The target is a DUF5405 domain-containing protein from Paenibacillus: MKVEIEPNLFIESDTHGYQVVKYTGYRFDKKLNRDVETYNVLANFQTVKGCAKWISLSLKVKESTAATLKELVQDVKRIEKYIENKINF

The starting binder is a nanobody, numbered sequentially along its chain: QVQLQESGGGLVQAGGSLRLSCAASGNISSLDYVGWYRQAPGKEREFVAGIISLRTLLADSVKGRFTISRDNAKNTVYLQMNSLKPEDTAVYYCAALNVDEDSVYWGQGTQVTVSS

Predicted starting complex, target first:
């Protein structure tokens, strides 16, 4: 599974669970003699819900106010539902 | 269903320190987020510091001066405020989220006043 949540921000499955991954561009790999994608793994979780919570809360909470804190709860639910729709067809 | 109560506010001279406490009536480890907000007169409550799962977060204006920590055995989150400035004067509120219950909780607030 590889689902784009925001530009260059993905939730990806691996053998142990799920990763939040930010893609940052390309670089030349001398060993492979070609360009390869560069990325940062920002967080790992056993569930998609964990990734969704991390994306909404960890990335956005610093800009929150009393008026916007409730929106972060809804953002987690939006991300979860979006991913469920992508994998269930 | 969770109640939050702040304590530890008061009057302090600039450069001084205070430690705020946010005590929860429920199991604080079941909350997805616990954070501190402050409200100066005429402003909205703004983010100061927060704890999410595996990390702490600080507003840029308080980095290096404030720290946030959690004691699950005491069901309490702390805000250690050092090198206080008059512009830190505000009512400080504790807030928490439970995403699965679609719930946001707020405390009643504690006044912090920093004199020059």
């Amino acid at each position: 599974m590889k689902v784009e949540i925001e530009p260059n921000l993905f939730i990806e499955s691996d053998t142990h669970g799920y990763q939040v991954v930010k893609y940052t561009g390309y670089r030349f790999d001398k060993k492979l003699n070609r360009d390869v994608e560069t990325y940062n793994v920002l967080a790992n979780f056993q569930t998609v819900k964990g990734c969704a919570k991390w994306i909404s809360l960890s990335l956005k909470v610093k800009e929150s106010t009393a008026a916007t804190l409730k929106e972060l709860v809804q953002d987690v639910k939006r991300i979860e539902k979006y991913i469920e729709n992508k994998i269930n067809f | 269903q969770v109640q939050l109560q702040e304590s530890g506010g008061g009057l302090v001279q600039a450069g001084g320190s205070l430690r705020l406490s946010c005590a929860a009536s429920g199991n604080i480890s079941s909350l997805d987020y616990v954070g501190w907000y402050r409200q100066a007169p005429g402003k909205e409550r703004e983010f100061v510091a927060g704890i999410i799962s595996l990390r702490t977060l600080l507003a840029d204006s308080v980095k290096g001066r404030f720290t946030i920590s959690r004691d699950n055995a005491k069901n309490t989150v702390y805000l250690q405020m050092n090198s206080l400035k008059p512009e830190d004067t505000a009512v400080y509120y504790c807030a928490a989220l439970n995403v699965d219950e679609d719930s946001v909780y707020w405390g009643q607030g504690t006044q912090v006043t920093v004199s020059s």

All structures and binding effects described here are computed estimates that await experimental confirmation.

The first step puts glutamine in place of binder Tyr33 (CDR1) and phenylalanine in place of Leu97 (CDR3). Predicted binding trails far behind that of the starting design, which remains the baseline. Tyr33 originally rests against target Val61, and Leu97 against target Leu69 and Val73. The variant has no reliable pose, perhaps because this hydrophobic patch tolerates added polarity or bulk poorly.

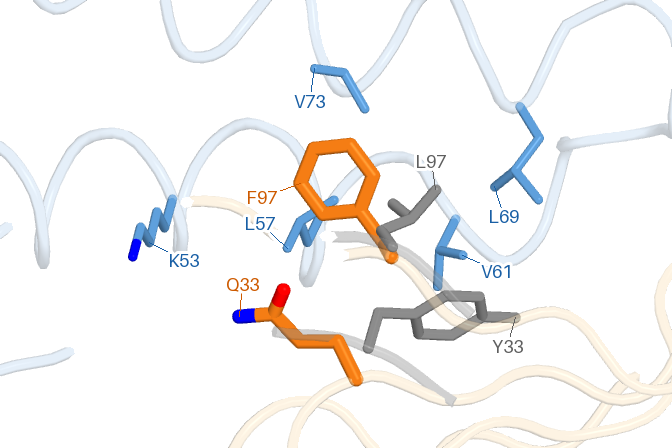
Binder Gln33 and Phe97 (orange) are overlaid on the earlier pose, with the old side chains in gray and target residues, including Val61, Leu69 and Val73, in blue. These views use one predicted model apiece and draw its polar contacts as dashes; only those that persist from model to model count as bonds in the text.

Consider glutamine in place of binder Ile52, with leucine in place of both Ala95 and Val99. Predicted affinity falls far below the baseline, and the binder cannot be placed with confidence. Any of these substitutions could disturb packing: Ile52 lies against target Leu57 and Ser58, Ala95 grazes target Leu69, and Val99 meets target Lys53 and Val76.

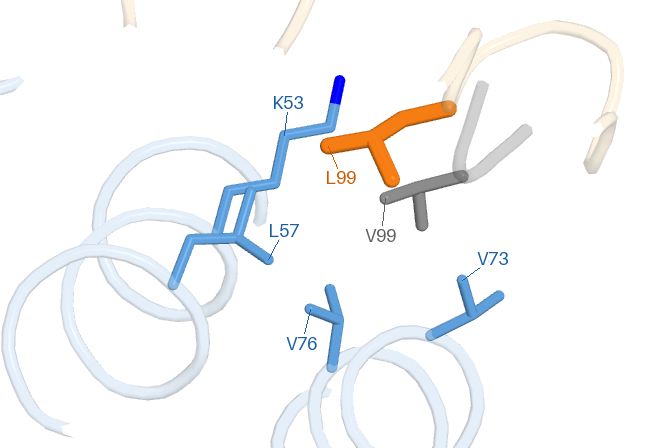
Leucine in place of Val99 is overlaid on the earlier pose beside target Lys53, Leu57, Val73 and Val76.

Versus the baseline, a binder with glutamate in place of both Leu54 and Asp102 is predicted to bind about equally well. Position 54 makes no stable contact in either form. Position 102 trades a hydrogen bond to target Gln74 and a salt bridge to target Lys77 for packing against target Val73. The baseline stands.

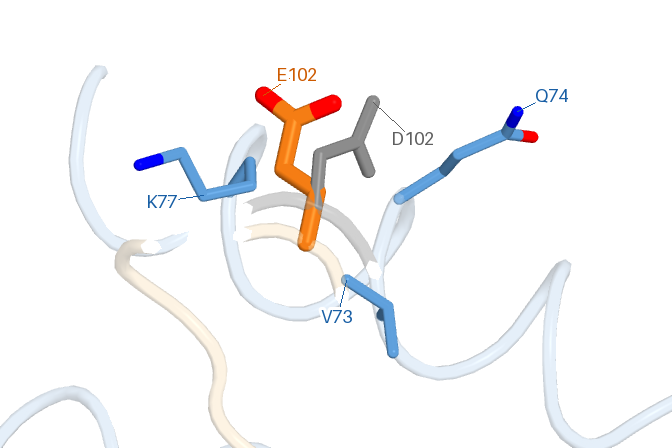
Glutamate in place of Asp102 is shown with target Val73, Gln74 and Lys77.

The next step puts phenylalanine in place of binder Tyr33, asparagine in place of Ile52 and glutamate in place of Asp102. Predicted binding surpasses that of the baseline, and all three are carried forward. Phe33 keeps the contact with target Val61, while Asn52 replaces nonpolar packing with hydrogen bonds to the target's Ser58 and Leu57 backbone. Glu102 retains the salt bridge to target Lys77 and adds a backbone hydrogen bond to target Lys70. Elsewhere, binder Phe47 gains a backbone bond to target Ser64, while binder Asp60 and Asp100 lose salt bridges to target Lys62 and Lys53, respectively. The added hydrogen bonding may explain the gain, but no single substitution can be credited.

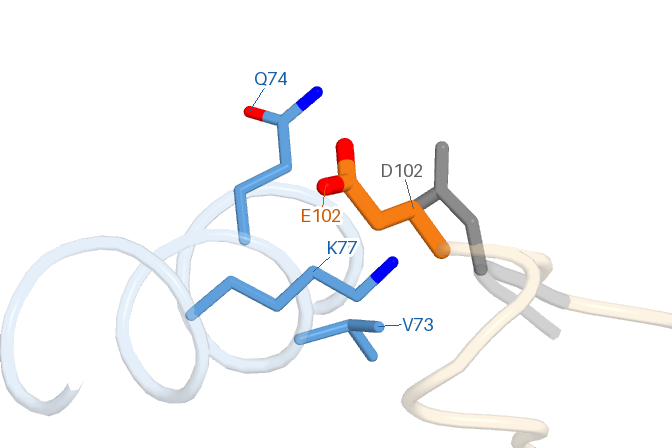
Glutamate in place of Asp102 appears beside target Val73, Gln74 and Lys77.

Consider threonine in place of binder Glu102 and alanine in place of Ser103. Relative to the new baseline, predicted affinity is essentially unchanged, and neither is kept. Thr102 gives up the bonds to target Lys70 and Lys77 but settles against target Val73 and Gln74, which may compensate. Position 103 only brushes target Val73 either way.

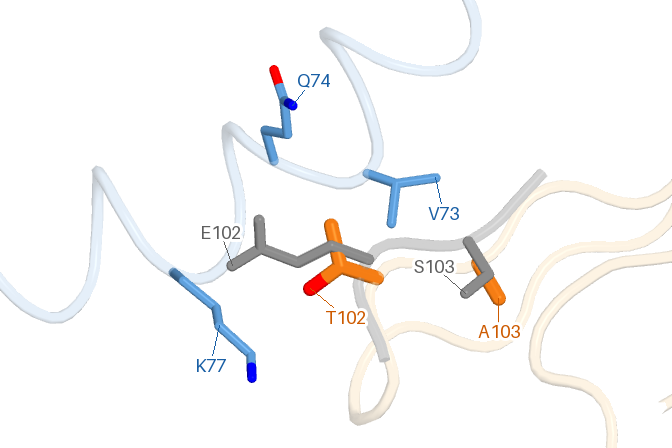
The new Thr102 and Ala103 are shown with target Val73, Gln74 and Lys77.

Versus the baseline, a binder with tyrosine in place of Phe33, isoleucine in place of Asn52 and threonine in place of Leu54 is predicted to bind worse. Tyr33 still meets target Val61, but Ile52 exchanges hydrogen bonds for packing against target Trp54 and Leu57, and Thr54 loses the leucine's contact with target Phe45. Backbone bonds from CDR3 to the target also disappear, so the new packing seems insufficient compensation.

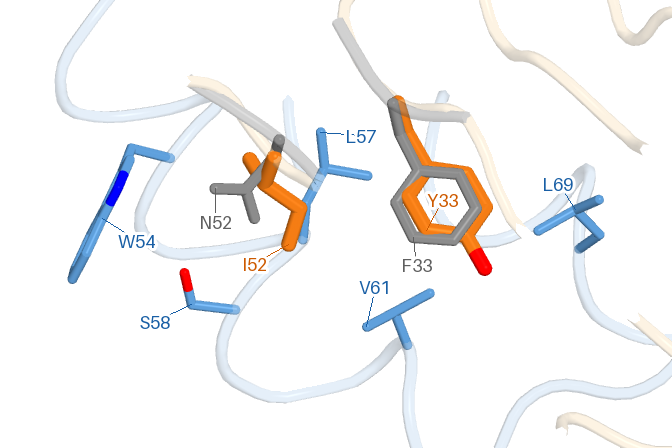
The new Ile52 and Tyr33 appear near target Trp54, Leu57, Ser58 and Val61, with the old binder overlaid on the new pose.

With glycine in place of binder Asp32, phenylalanine in place of Leu58 and threonine in place of Ser103, predicted binding falls far short of the baseline. No dependable pose emerges. Asp32 forms a salt bridge with target Lys53, whereas the other two positions make only glancing contact, so the lost charge is a plausible cause.

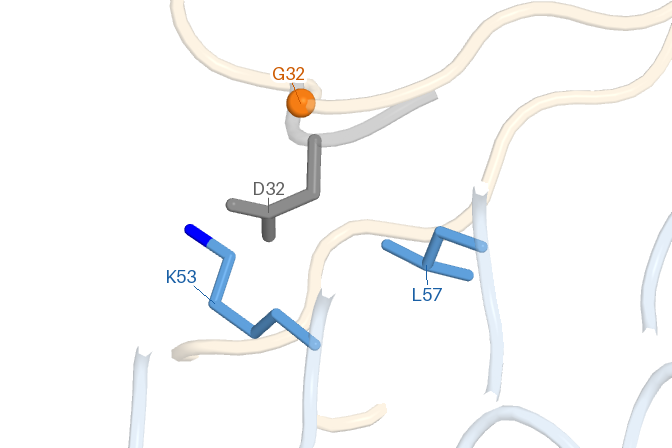
Glycine in place of Asp32 is overlaid on the earlier pose beside target Lys53 and Leu57.

Consider tryptophan in place of binder Phe33 and tyrosine in place of Val104. Predicted affinity is sharply lowered from the baseline, and the binding geometry becomes uncertain. Phe33 sits against target Val61, and Val104 against target Leu69 and Lys70. One or both sites may lack room for a larger side chain.

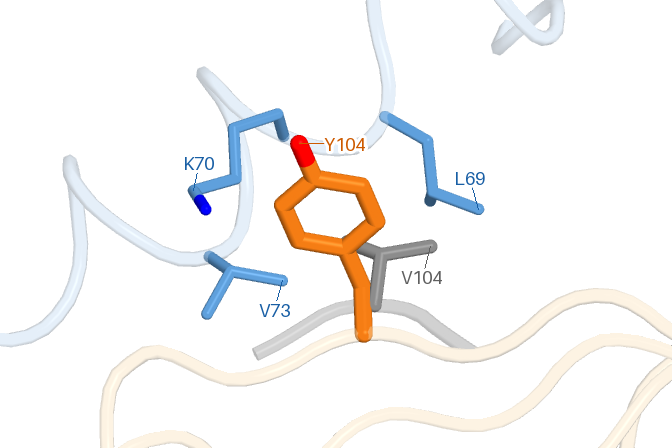
Tyrosine in place of Val104 is overlaid on the earlier pose beside target Leu69, Lys70 and Val73.

Versus the baseline, a binder with tyrosine in place of Asp32, isoleucine in place of Leu97 and lysine in place of Val104 is expected to bind far worse. It has no reliable pose. Judging from the baseline, Tyr32 would forfeit the salt bridge to target Lys53, and Lys104 would bring positive charge beside target Leu69 and Lys70.

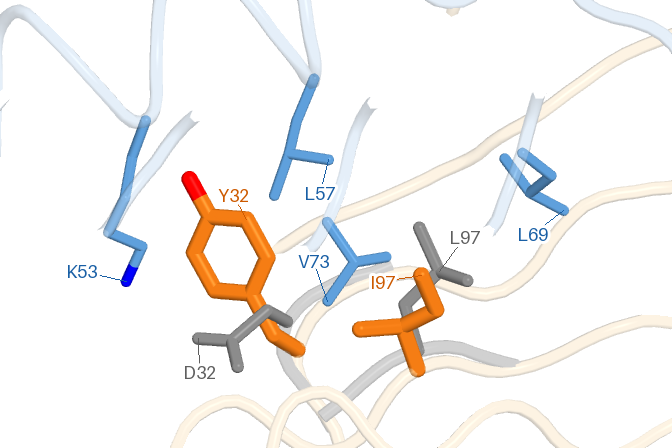
The new Tyr32 and Ile97 are overlaid on the earlier pose near target Lys53, Leu57, Leu69 and Val73.

With leucine in place of binder Phe33, isoleucine in place of Leu97 and phenylalanine in place of Ser103, predicted binding resembles that of the baseline, which is retained. Leu33 still covers target Val61, Ile97 reaches target Leu57 as well as Leu69 and Val73, and Phe103 stays peripheral. Binder Asn52 loses its bond to the target backbone. Isoleucine's acceptance here suggests that the previous step's loss stems from position 32 or 104.

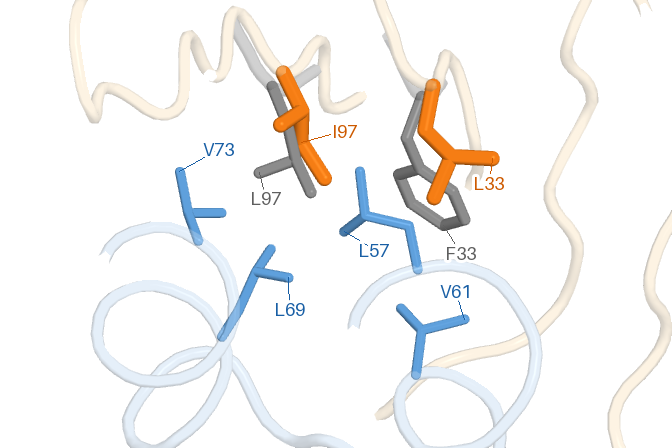
The new Leu33 and Ile97 are shown with target Leu57, Val61, Leu69 and Val73.

Consider tyrosine in place of binder Glu102 and histidine in place of Val104. Computed affinity drops far below the baseline, with no trustworthy pose. Tyrosine cannot keep the salt bridge to target Lys77, but threonine loses it at little cost, so added bulk, or histidine's polarity beside target Leu69, seems the likelier cause.

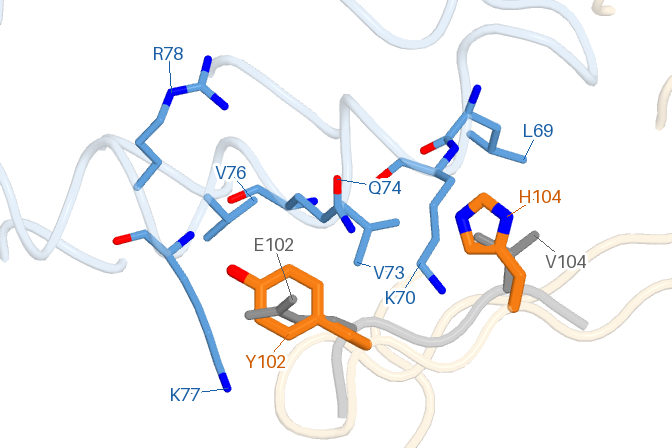
The new Tyr102 and His104 are overlaid on the earlier pose near target Leu69, Lys70, Val73 and Lys77.

Versus the baseline, a binder with asparagine in place of Asp32, threonine in place of Asp100 and isoleucine in place of Glu102 is predicted to bind far worse. Its placement is unresolved. The replaced acids pair with target Lys53, Lys49 and Lys77, respectively, and removing them together probably spoils the charge match to this lysine-rich surface.

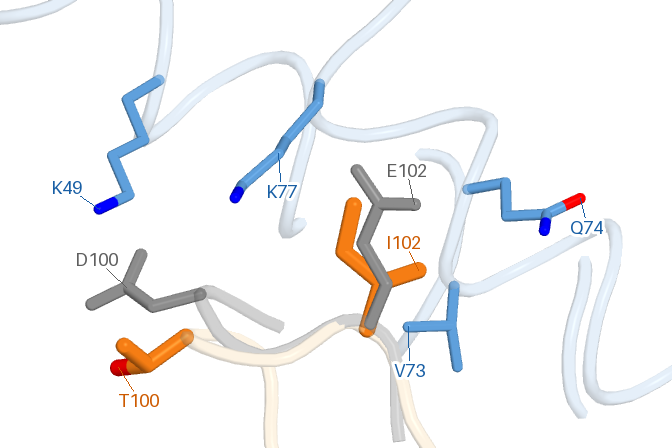
The new Thr100 and Ile102 are overlaid on the earlier pose near target Lys49, Val73, Gln74 and Lys77.

The next step puts glutamine in place of both binder Asp32 and Asp100, and methionine in place of Val104. Predicted binding trails the baseline by a wide margin, again without a credible pose. Neutral glutamines cannot form salt bridges to target Lys53 and Lys49, and the longer methionine may fit poorly against target Leu69 and Lys70.

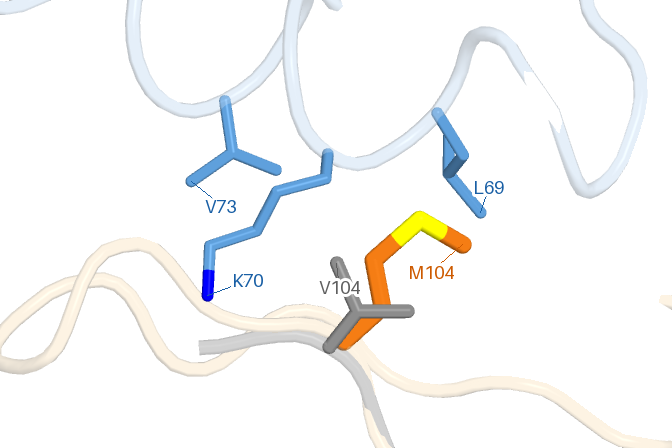
Methionine in place of Val104 is overlaid on the earlier pose beside target Leu69, Lys70 and Val73.

Consider glutamate in place of binder Leu54 and valine in place of Leu97. Predicted affinity is raised, and this variant becomes the baseline. Glu54 preserves the contact with target Phe45 without forming a salt bridge. Val97 keeps target Leu69 and Val73, and both it and binder Phe33 now reach target Leu57. The compact valine may let the hydrophobic surfaces fit more closely, although its effect cannot be separated from that of Glu54.

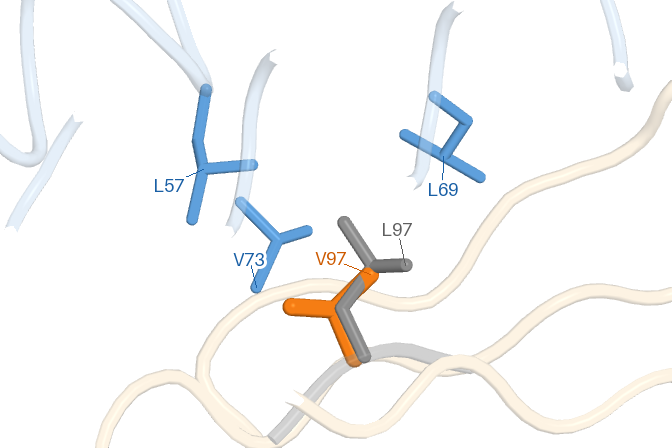
Valine in place of Leu97 is shown with target Leu57, Leu69 and Val73.

Versus this baseline, a binder with tyrosine in place of Phe33 and isoleucine in place of Asn52 is predicted to bind far worse. Tyr33 retains target Leu57 and Val61. Ile52 lies against target Trp54, Leu57 and Ser58 and bonds to that tryptophan through its backbone, but the asparagine's hydrogen bonds vanish and binder Val97 loses target Leu57. These losses may contribute, though the contacts do not explain so large a drop.

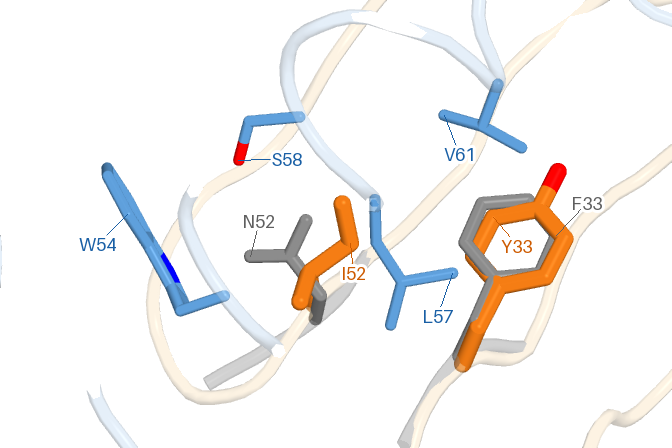
The new Tyr33 and Ile52 appear near target Trp54, Leu57, Ser58 and Val61, with the old binder overlaid on the new pose.

With phenylalanine in place of binder Asn52, threonine in place of Asn98 and isoleucine in place of Asp100, predicted binding resembles that of the baseline, which stands. Phe52 spreads across target Lys53, Trp54, Leu57 and Ser58, while position 98 remains marginal. The broad aromatic contact may offset the loss of Asn52's hydrogen bonds and of Asp100's links to target Lys49 and Lys77.

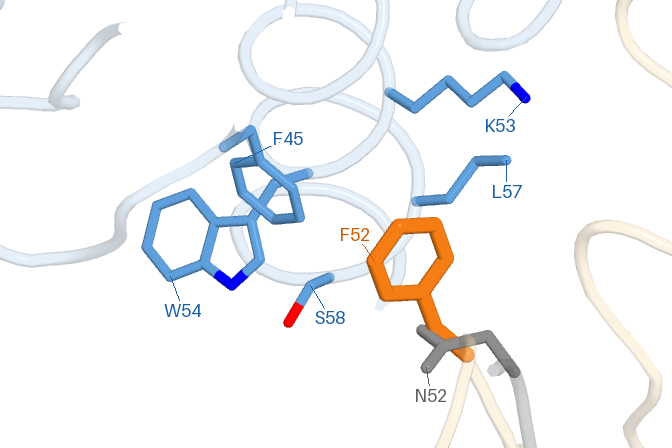
Phenylalanine in place of Asn52 is shown with target Phe45, Lys53, Trp54, Leu57 and Ser58.

Consider aspartate in place of both binder Asn52 and Glu102, with glutamate in place of the binder's own Leu57. Relative to the baseline, predicted affinity is lowered. Glu57 gains a salt bridge to target Lys62, but Asp52 bonds only to target Ser58, plausibly because a carboxylate cannot donate a hydrogen bond to the backbone. The shorter Asp102 scarcely reaches target Lys77, and binder Val97 loses target Leu57.

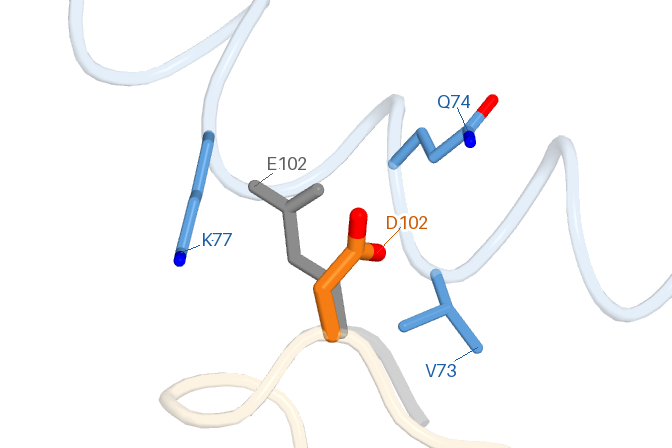
Aspartate in place of Glu102 is shown with target Val73, Gln74 and Lys77.

Versus the baseline, a binder with isoleucine in place of Asn52 and aspartate in place of Glu102 is expected to bind worse. Ile52 touches target Leu57, Ser58 and Val61 without hydrogen bonding, and Asp102 shifts the salt bridge from target Lys77 to Lys70. Binder Phe33 and Val97 both lose target Leu57, suggesting a looser hydrophobic core.

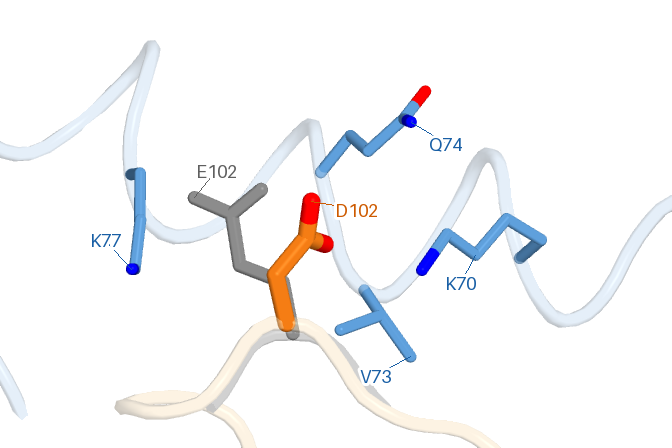
Aspartate in place of Glu102 appears beside target Lys70, Val73, Gln74 and Lys77.

The best design overall carries Phe33, Asn52, Glu54, Val97 and Glu102. It is predicted to bind far better than the starting nanobody, with moderate confidence in the modelled interface. Its sequence is: QVQLQESGGGLVQAGGSLRLSCAASGNISSLDFVGWYRQAPGKEREFVAGINSERTLLADSVKGRFTISRDNAKNTVYLQMNSLKPEDTAVYYCAAVNVDEESVYWGQGTQVTVSS

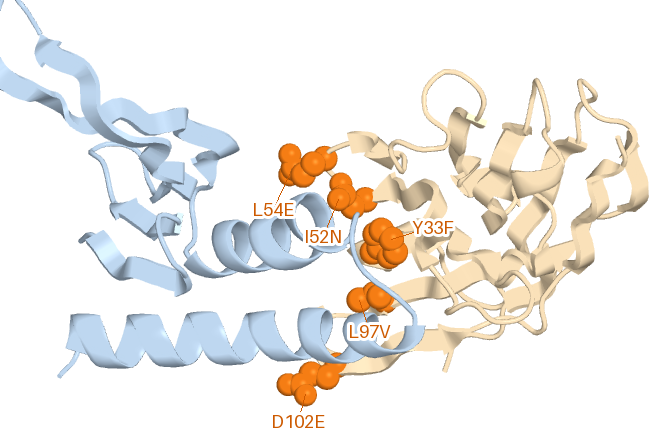
The final complex shows the target in pale blue and the binder in pale orange, with side chains that differ from the start as orange spheres.

For this target, the predictions favor a hydrophobic core bordered by acidic residues, although every step combines substitutions and individual preferences remain inferences. Target Leu57, Val61, Leu69 and Val73 are best matched by phenylalanine at binder position 33 and valine at 97 and 104, with Leu33 and Ile97 tolerated. Binder Val99 extends the packing to target Val76, and the unaltered framework residues Tyr37, Arg45, Phe47 and Trp106 hold the target stretch from Val61 to Leu69. Binder position 52 favors asparagine, which bonds to both target Ser58 and the adjacent backbone, with phenylalanine a possible alternative.

At the rim, binder Asp32, Asp100 and Glu102 pair with target Lys53, Lys49 and Lys77. The acid at either 100 or 102 can be spared in some combinations, whereas every variant replacing Asp32 or Val104 shows a large predicted loss. The predictions therefore favor keeping those two residues, and avoiding glutamine or tryptophan at 33, phenylalanine at 97, a return to isoleucine at 52, and the removal of several acids at once.